Scientist: This site on the bacterial ribonuclease P protein component mixes arginines with exposed hydrophobic side chains and backbone groups. How does a minibinder cover the greasy parts while satisfying the polar ones?

The target is: MKRRFRLRHRSDFERVRRAGKTIPHPLVLFVVAPNSLDTVRIGVVAGRVVGSAVQRNRAKRWLRACLQEFLPALPPGWDVVAFARRPIIEAGFWKTRAAVEESLKRAGLLPVNGKYERRLSE

The starting binder is: GPEERRRRRAQRMIDRLARLLDDIAAARARAAGRLTRRRVRRFLRRYRALKSSFEGFDPLYKDDDDYFDTILQLQVELRSYREQLEGMGRELAQ

Predicted starting complex, target first:
């Protein structure tokens, strides 16, 4: 993931924590906040609640891979932080990807259905 | 060492939060999503007690990325938990 799309400074993580909207899911907890930039910035966090250092690093790699895949579809002006939750380790990559996609849709950052948002009114 | 003791204390607080979240989920499942107002109030009291304990937590860990990430996640999980309970409380207060 290119540097311009990475949330890296502790002060930015703290701002997202304080001001962001939480989108809970059993495998991942997303927090999203507006930024004043013309880009999206992505942060990935796995605290000690998730597991061993090896397990935490694996969870972070999975989340980064998922977010890299969705990155071209994400709108600018948002800081997005994904927090791995303990069940992610046993769920595996593909359930993690589904959880990331669902969470991004619920955050309003991905279309709910590519063909069918237009269907809702007609 | 002292750093290890601080890490164990932080982990114990995380485990308490995880248990509380599990208890809420189990109670909702048993009640088919319909918690009583009294039960919601009891969960809110547990949440506030945990929040107070976390707010008193010493940030001597600032130079350790694992502690920063862990405390950051604790704070976000507490907020998410509070938001979930407030939603349930509104549903039941009617």
């Amino acid at each position: 993931m290119k540097r311009r799309f990475r949330l890296r400074h502790r002060s930015d993580f703290e701002r997202v924590r304080r001001a962001g909207k939480t989108i809970p899911h059993p495998l991942v907890l997303f927090v999203v906040a507006p930024n004043s930039l013309d880009t999206v910035r992505i942060g990935v966090v796995a605290g000690r609640v998730v597991g061993s250092a090896v397990q935490r690093n694996r969870a972070k790699r999975w989340l980064r891979a998922c977010l890299q895949e969705f990155l071209p579809a994400l709108p600018p002006g948002w800081d997005v932080v994904a927090f791995a939750r303990r069940p992610i380790i046993e769920a595996g990559f593909w359930k993690t990807r589904a959880a990331v996609e669902e969470s991004l849709k619920r955050a309003g950052l991905l279309p709910v259905n590519g063909k069918y948002e237009r269907r809702l009114s007609e | 060492g002292p750093e290890e003791r601080r890490r164990r204390r932080a982990q114990r607080m995380i485990d308490r939060l995880a248990r509380l979240l599990d208890d809420i989920a189990a109670a909702r499942a048993r009640a088919a999503g319909r918690l009583t107002r009294r039960r919601v109030r009891r969960f809110l009291r547990r949440y506030r007690a945990l929040k107070s304990s976390f707010e008193g937590f010493d940030p001597l860990y600032k130079d350790d990325d694992d502690y920063f990430d862990t405390i950051l996640q604790l704070q976000v999980e507490l907020r998410s938990y509070r938001e979930q309970l407030e939603g349930m409380g509104r549903e039941l207060a009617q």

Colleague: It begins by laying its third helix across the target's Phe13, Leu29, Val31 and Phe83, with acidic residues facing nearby arginines. All structures and outcomes here are computed, not measured.

Scientist: Does Q11W leave binding better or worse?

Colleague: Neither; predicted binding is about equal. Gln11, in the binder's first helix, only grazes the target's Arg48. Tryptophan rests against that arginine, as aromatic rings often do, but brings no clear benefit, so Gln11 stays.

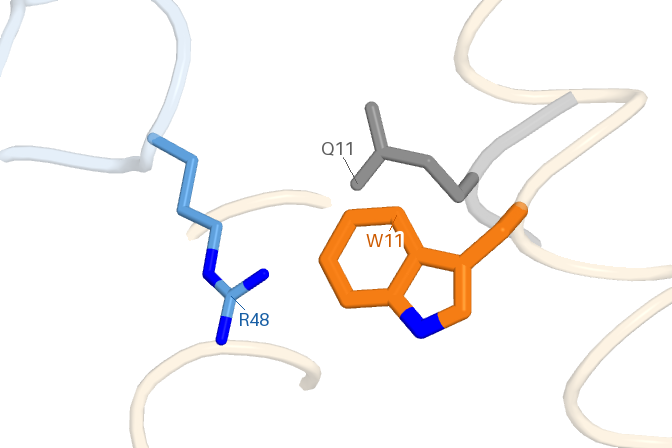
Q11W near target Arg48, with the old binder laid onto the new pose, the old side chain gray, the new one orange and target residues blue. Each close-up shows one of several predicted models, with close polar atoms joined by dashes; the text goes by what most predictions agree on, which may be fewer bonds.

Scientist: Does F68N strengthen or weaken the complex?

Colleague: Neither, in the prediction. The binder's Phe68, in the third helix, lies against target Arg10 and Phe13, while asparagine merely brushes Arg10. The ring seems dispensable, though the substitution is not kept.

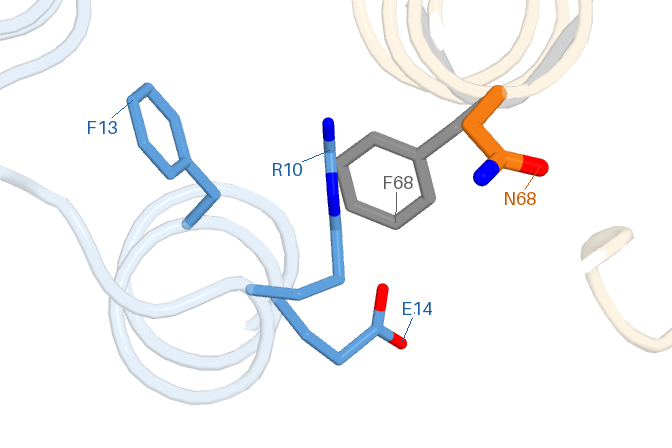
F68N with target Arg10, Phe13 and Glu14.

Scientist: Which direction does binding move with V76P/E77D?

Colleague: Sharply downward, as modelled. The binder's Val76 nestles among target Arg17, Leu29, Val31 and Phe83, and its Glu77 touches target Leu29 and forms a salt bridge with Arg85. The variant cannot be placed reliably, so its contacts are unknown. Proline may disrupt the helix, but its effect cannot be separated from the shorter acid's.

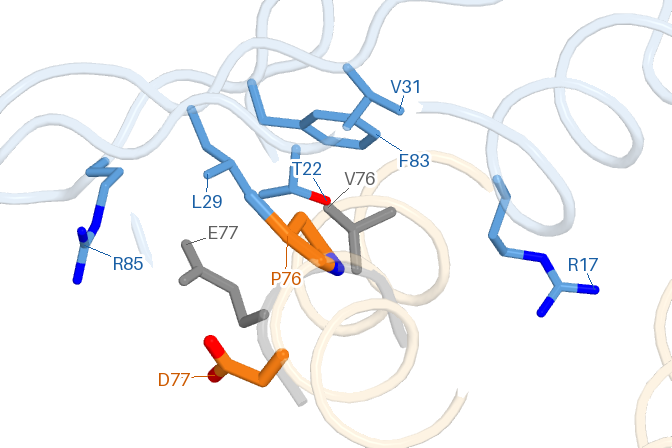
V76P/E77D with target Arg17, Leu29, Val31, Phe83 and Arg85.

Scientist: True or false: L72W would impair recognition of the target.

Colleague: True, recognition is predicted to suffer. The binder's Leu72, on the third helix, fits against target Phe13, Arg17 and Phe83. Tryptophan keeps those neighbours and also reaches Val45 and Val81. Extra contact evidently need not mean a better fit; the large ring may sit awkwardly.

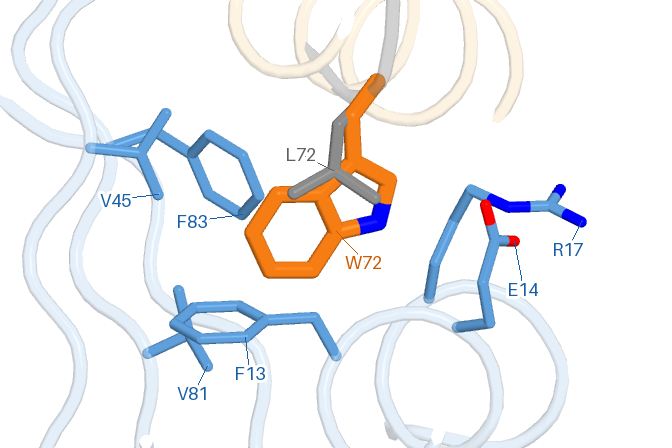
L72W with target Phe13, Arg17, Val45, Val81 and Phe83.

Scientist: Would you expect Q11D/T70N to help the binder engage?

Colleague: No, predicted engagement is about the same. The binder's Asp11 gains a salt bridge to target Arg48, and Asn70 keeps threonine's hydrogen bond to that arginine's backbone while adding packing. However, binder Glu77 stops touching target Leu29, and binder Glu83 loses its hydrogen bond to target Thr22. Gains and losses may cancel, and neither substitution is kept.

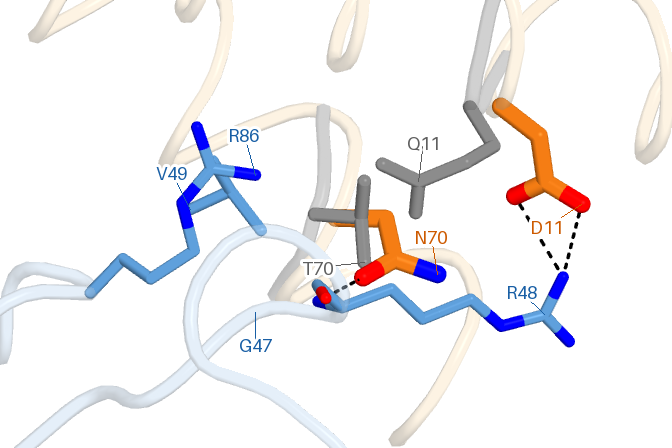
Q11D/T70N with target Gly47, Arg48, Val49 and Arg86.

Scientist: Is G1S predicted to improve on the best design so far?

Colleague: No, they are roughly equal. Neither glycine nor serine at the binder's amino terminus makes lasting contact with the target.

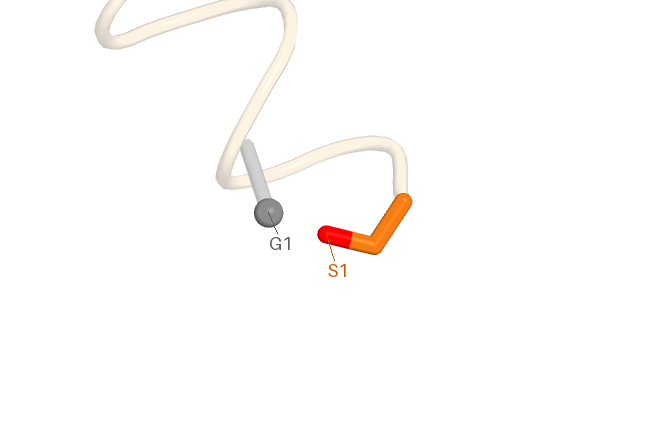
G1S, with the old binder laid onto the new pose and no target residue close enough to draw.

Scientist: Tell me whether L72A/E77R binds better or worse.

Colleague: Worse, by prediction. The binder's Ala72 hardly reaches target Phe13, Arg17 and Phe83, which leucine covers. Its Arg77 still touches target Leu29 but replaces the salt bridge with a positive charge beside Arg85. Lost packing, repulsion or both could be responsible.

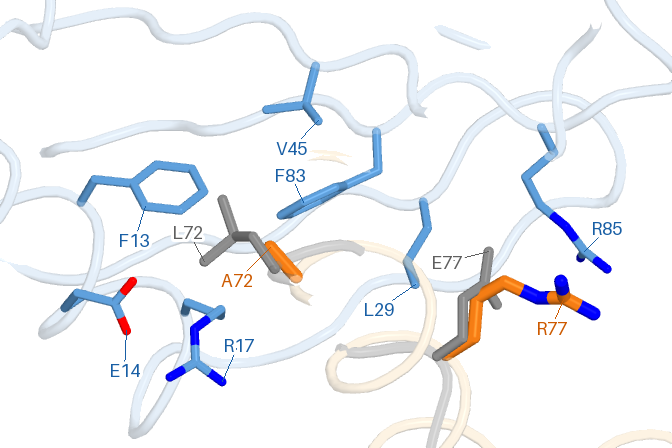
L72A/E77R with target Phe13, Arg17, Leu29, Phe83 and Arg85.

Scientist: Does K62S strengthen or weaken the complex?

Colleague: It is predicted to do neither. This binder loop position hydrogen-bonds to target Arg10 through its backbone, which serine also does. Binder Asp63 adds a similar bond without evident benefit. The starting binder remains the best design so far.

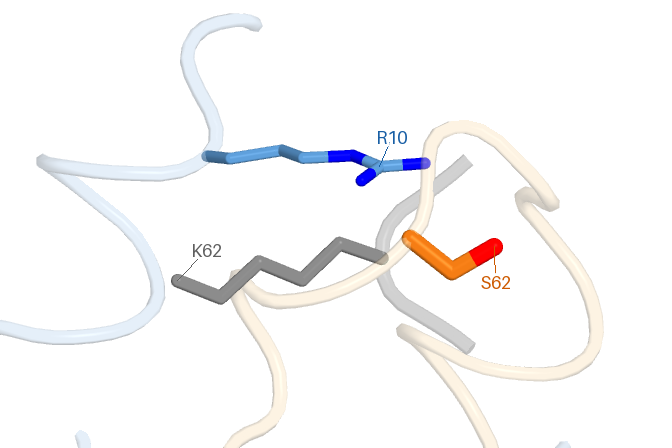
K62S with target Arg10.

Scientist: Which way does binding move with G89E?

Colleague: Upward in the prediction, so G89E is carried forward. Neither residue at this spot late in the third helix holds onto the target. Elsewhere, binder Leu74 gains packing against target Val49, but that also appears with Q11W, without benefit. The contacts therefore leave the gain unexplained; glutamate may steady the helix better than flexible glycine.

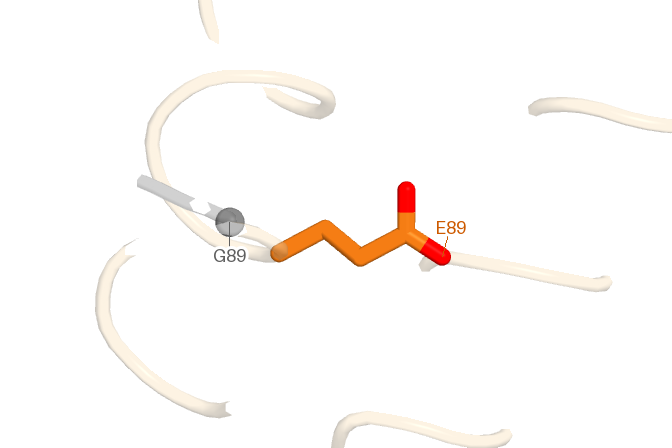
G89E, with no target residue close enough to draw.

Scientist: True or false: adding D15R would impair recognition.

Colleague: False; modelled recognition stays steady. Neither aspartate nor arginine at this first-helix position has a lasting target partner, which may be why reversing the charge matters little. Asp15 stays.

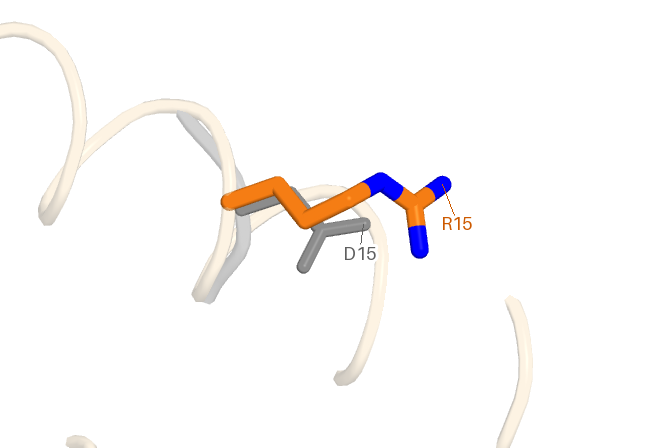
D15R, with no target residue within drawing range.

Scientist: Would you expect Q73F/E77D to help engagement?

Colleague: No, it is expected to hinder it. The binder's Gln73, on the third helix, hydrogen-bonds to the backbone of target Gly47 and Ala84. Phenylalanine lies against target Leu29, Val49, Phe83 and Arg85, but its ring cannot make those bonds. Binder Asp77 retains the Arg85 salt bridge, so the lost bonds are a plausible cause, though this pair cannot isolate them.

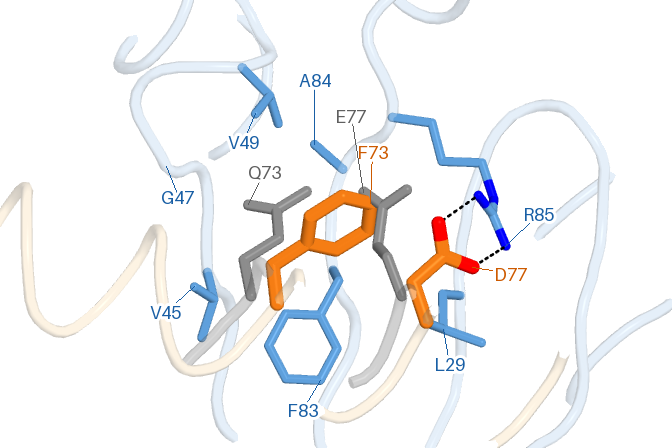
Q73F/E77D with target Leu29, Gly47, Val49, Phe83, Ala84 and Arg85.

Scientist: Is Q73E predicted to be an improvement?

Colleague: No, a step backward. Glutamate keeps the bond to target Gly47 but loses the one to Ala84, along with packing against Phe83. Glutamine's amide both donates and accepts hydrogen bonds, whereas a carboxylate only accepts. Both replacements at this position fit the idea that the target backbone needs that dual ability.

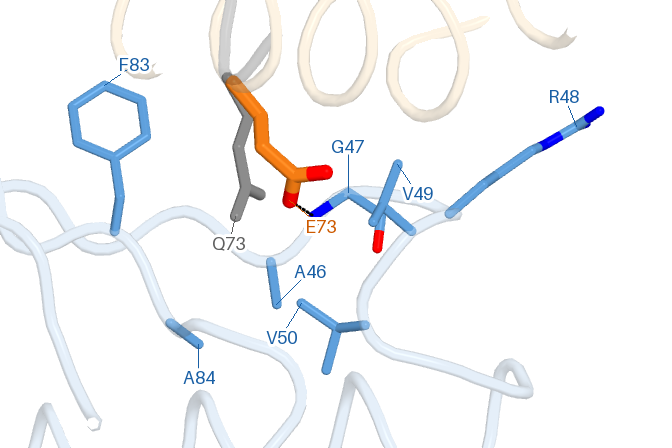
Q73E with target Gly47, Val49, Phe83 and Ala84.

Scientist: Does E77W leave binding better or worse?

Colleague: Worse, as computed. Tryptophan spreads over target Leu29, Val49 and Arg85, but gives up glutamate's salt bridge to Arg85. Added packing apparently cannot replace the charge pairing, so Glu77 stays.

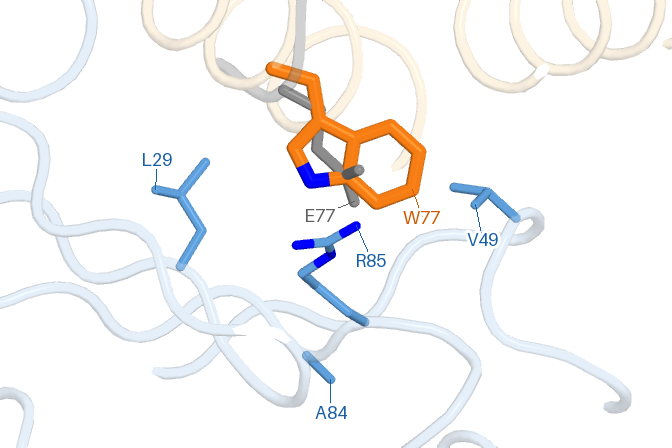
E77W with target Leu29, Val49, Ala84 and Arg85.

Scientist: Does D58R/R79K strengthen or weaken the complex?

Colleague: It strengthens it greatly in the prediction, and both substitutions join G89E in the best design so far. Binder position 58, in the second helix, has no lasting target contact before or after. On the third helix, Arg79 hydrogen-bonds to the backbone of target Arg17 and Gly20; lysine adds Arg18's backbone and leans on Thr22. Its ammonium group may suit the carbonyls exposed where that target helix ends, although arginine also reaches Arg18 in the starting binder.

Elsewhere, binder Ile14 gains packing against target Arg48 and Val49, while binder Asp66 loses its salt bridge to target Arg56. Neither substitution can take the credit alone.

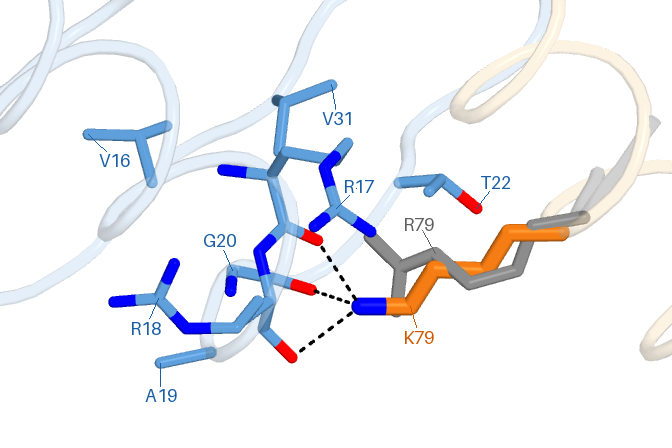
R79K with target Arg17, Arg18, Gly20 and Thr22.

Scientist: Which direction does binding move with E83T?

Colleague: Far downward, by prediction. The binder's Glu83, further along the third helix, hydrogen-bonds to target Thr22, while the shorter threonine makes no stable contact. Binder Lys79 also loses its bonds to the target backbone, suggesting that Glu83 helps hold this stretch in place.

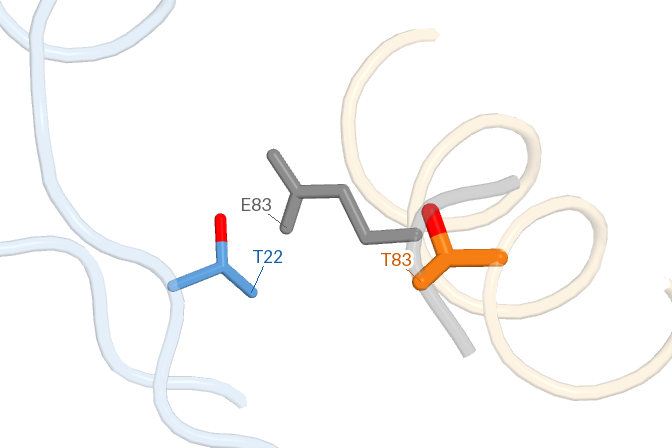
E83T with target Thr22.

Scientist: True or false: Y81E would impair recognition.

Colleague: True, and the predicted loss is large. In the best design so far, the third helix's Tyr81 hydrogen-bonds to target Arg85. Glutamate scarcely reaches that arginine despite its opposite charge, and binder Ile14 comes away from target Arg48 and Val49. Tyrosine may supply both reach and support for the helices' arrangement.

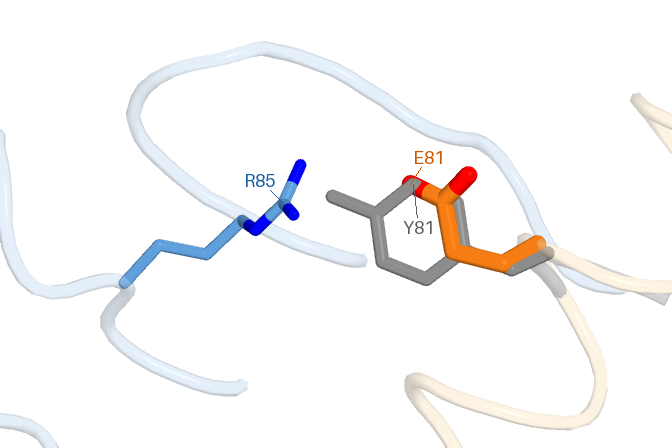
Y81E with target Arg85.

Scientist: Would you expect L17Y to help engagement?

Colleague: No, it is predicted to hinder it severely. Leu17, in the binder's first helix, only skims target Val49, and tyrosine makes no lasting target contact. Binder Ile14 again loses its packing against target Arg48 and Val49. So little direct contact changes that the cause may be indirect, perhaps a bulky ring shifting the helix.

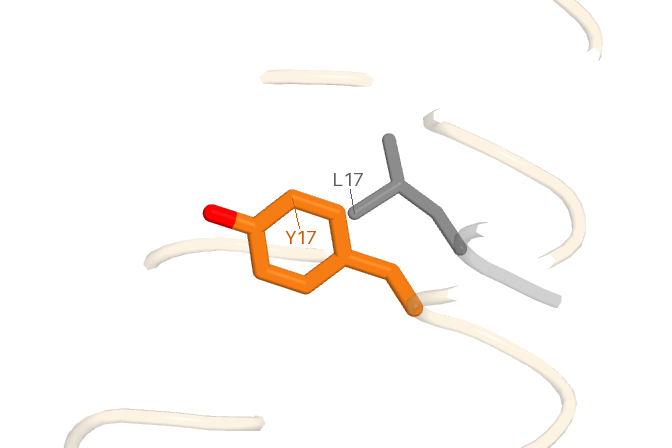
L17Y, with the old binder laid onto the new pose and no target residue close enough to draw.

Scientist: Which design is best overall?

Colleague: The one carrying D58R/R79K/G89E. It is predicted to bind far better than the start, with a confidently modelled interface.

Its sequence is: GPEERRRRRAQRMIDRLARLLDDIAAARARAAGRLTRRRVRRFLRRYRALKSSFEGFRPLYKDDDDYFDTILQLQVELKSYREQLEGMERELAQ

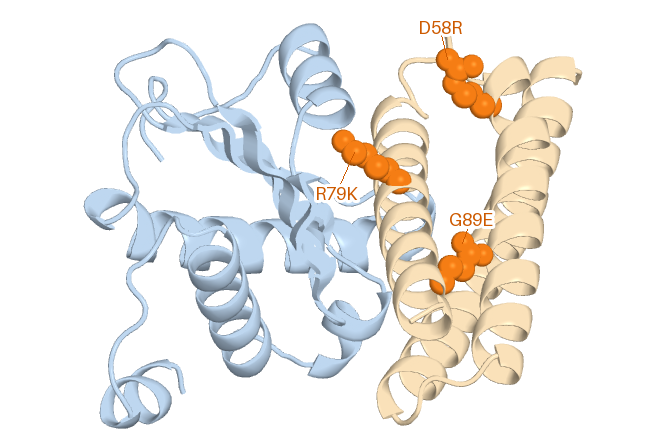
The whole final complex, with the target pale blue, the binder pale orange and the D58R/R79K/G89E side chains as orange spheres.

Scientist: So what does this target want from a binder?

Colleague: The predictions favor a helix with moderately sized hydrophobic side chains, Leu72 and Val76, over the target's Phe13, Leu29, Val31 and Phe83. Around them they favor well-placed polar groups: an amide at binder position 73 for the target's Gly47 and Ala84 backbone, an acid at 77 and tyrosine at 81 for target Arg85, and glutamate at 83 for target Thr22. They also favor binder Lys79, facing the target backbone, together with Arg58, and Glu89 away from the interface.

On the binder, they argue against large rings at 17, 72 and 77, replacing the amide at 73, and shorter side chains at 81 and 83. Proline at 76, alanine at 72 and arginine at 77 look risky too, though each appears only in a paired substitution. Positions 1, 11, 15, 62, 68 and 70 tolerate the changes tried. Overall, the predictions reward fit and hydrogen-bond geometry more than extra bulk or negative charge alone.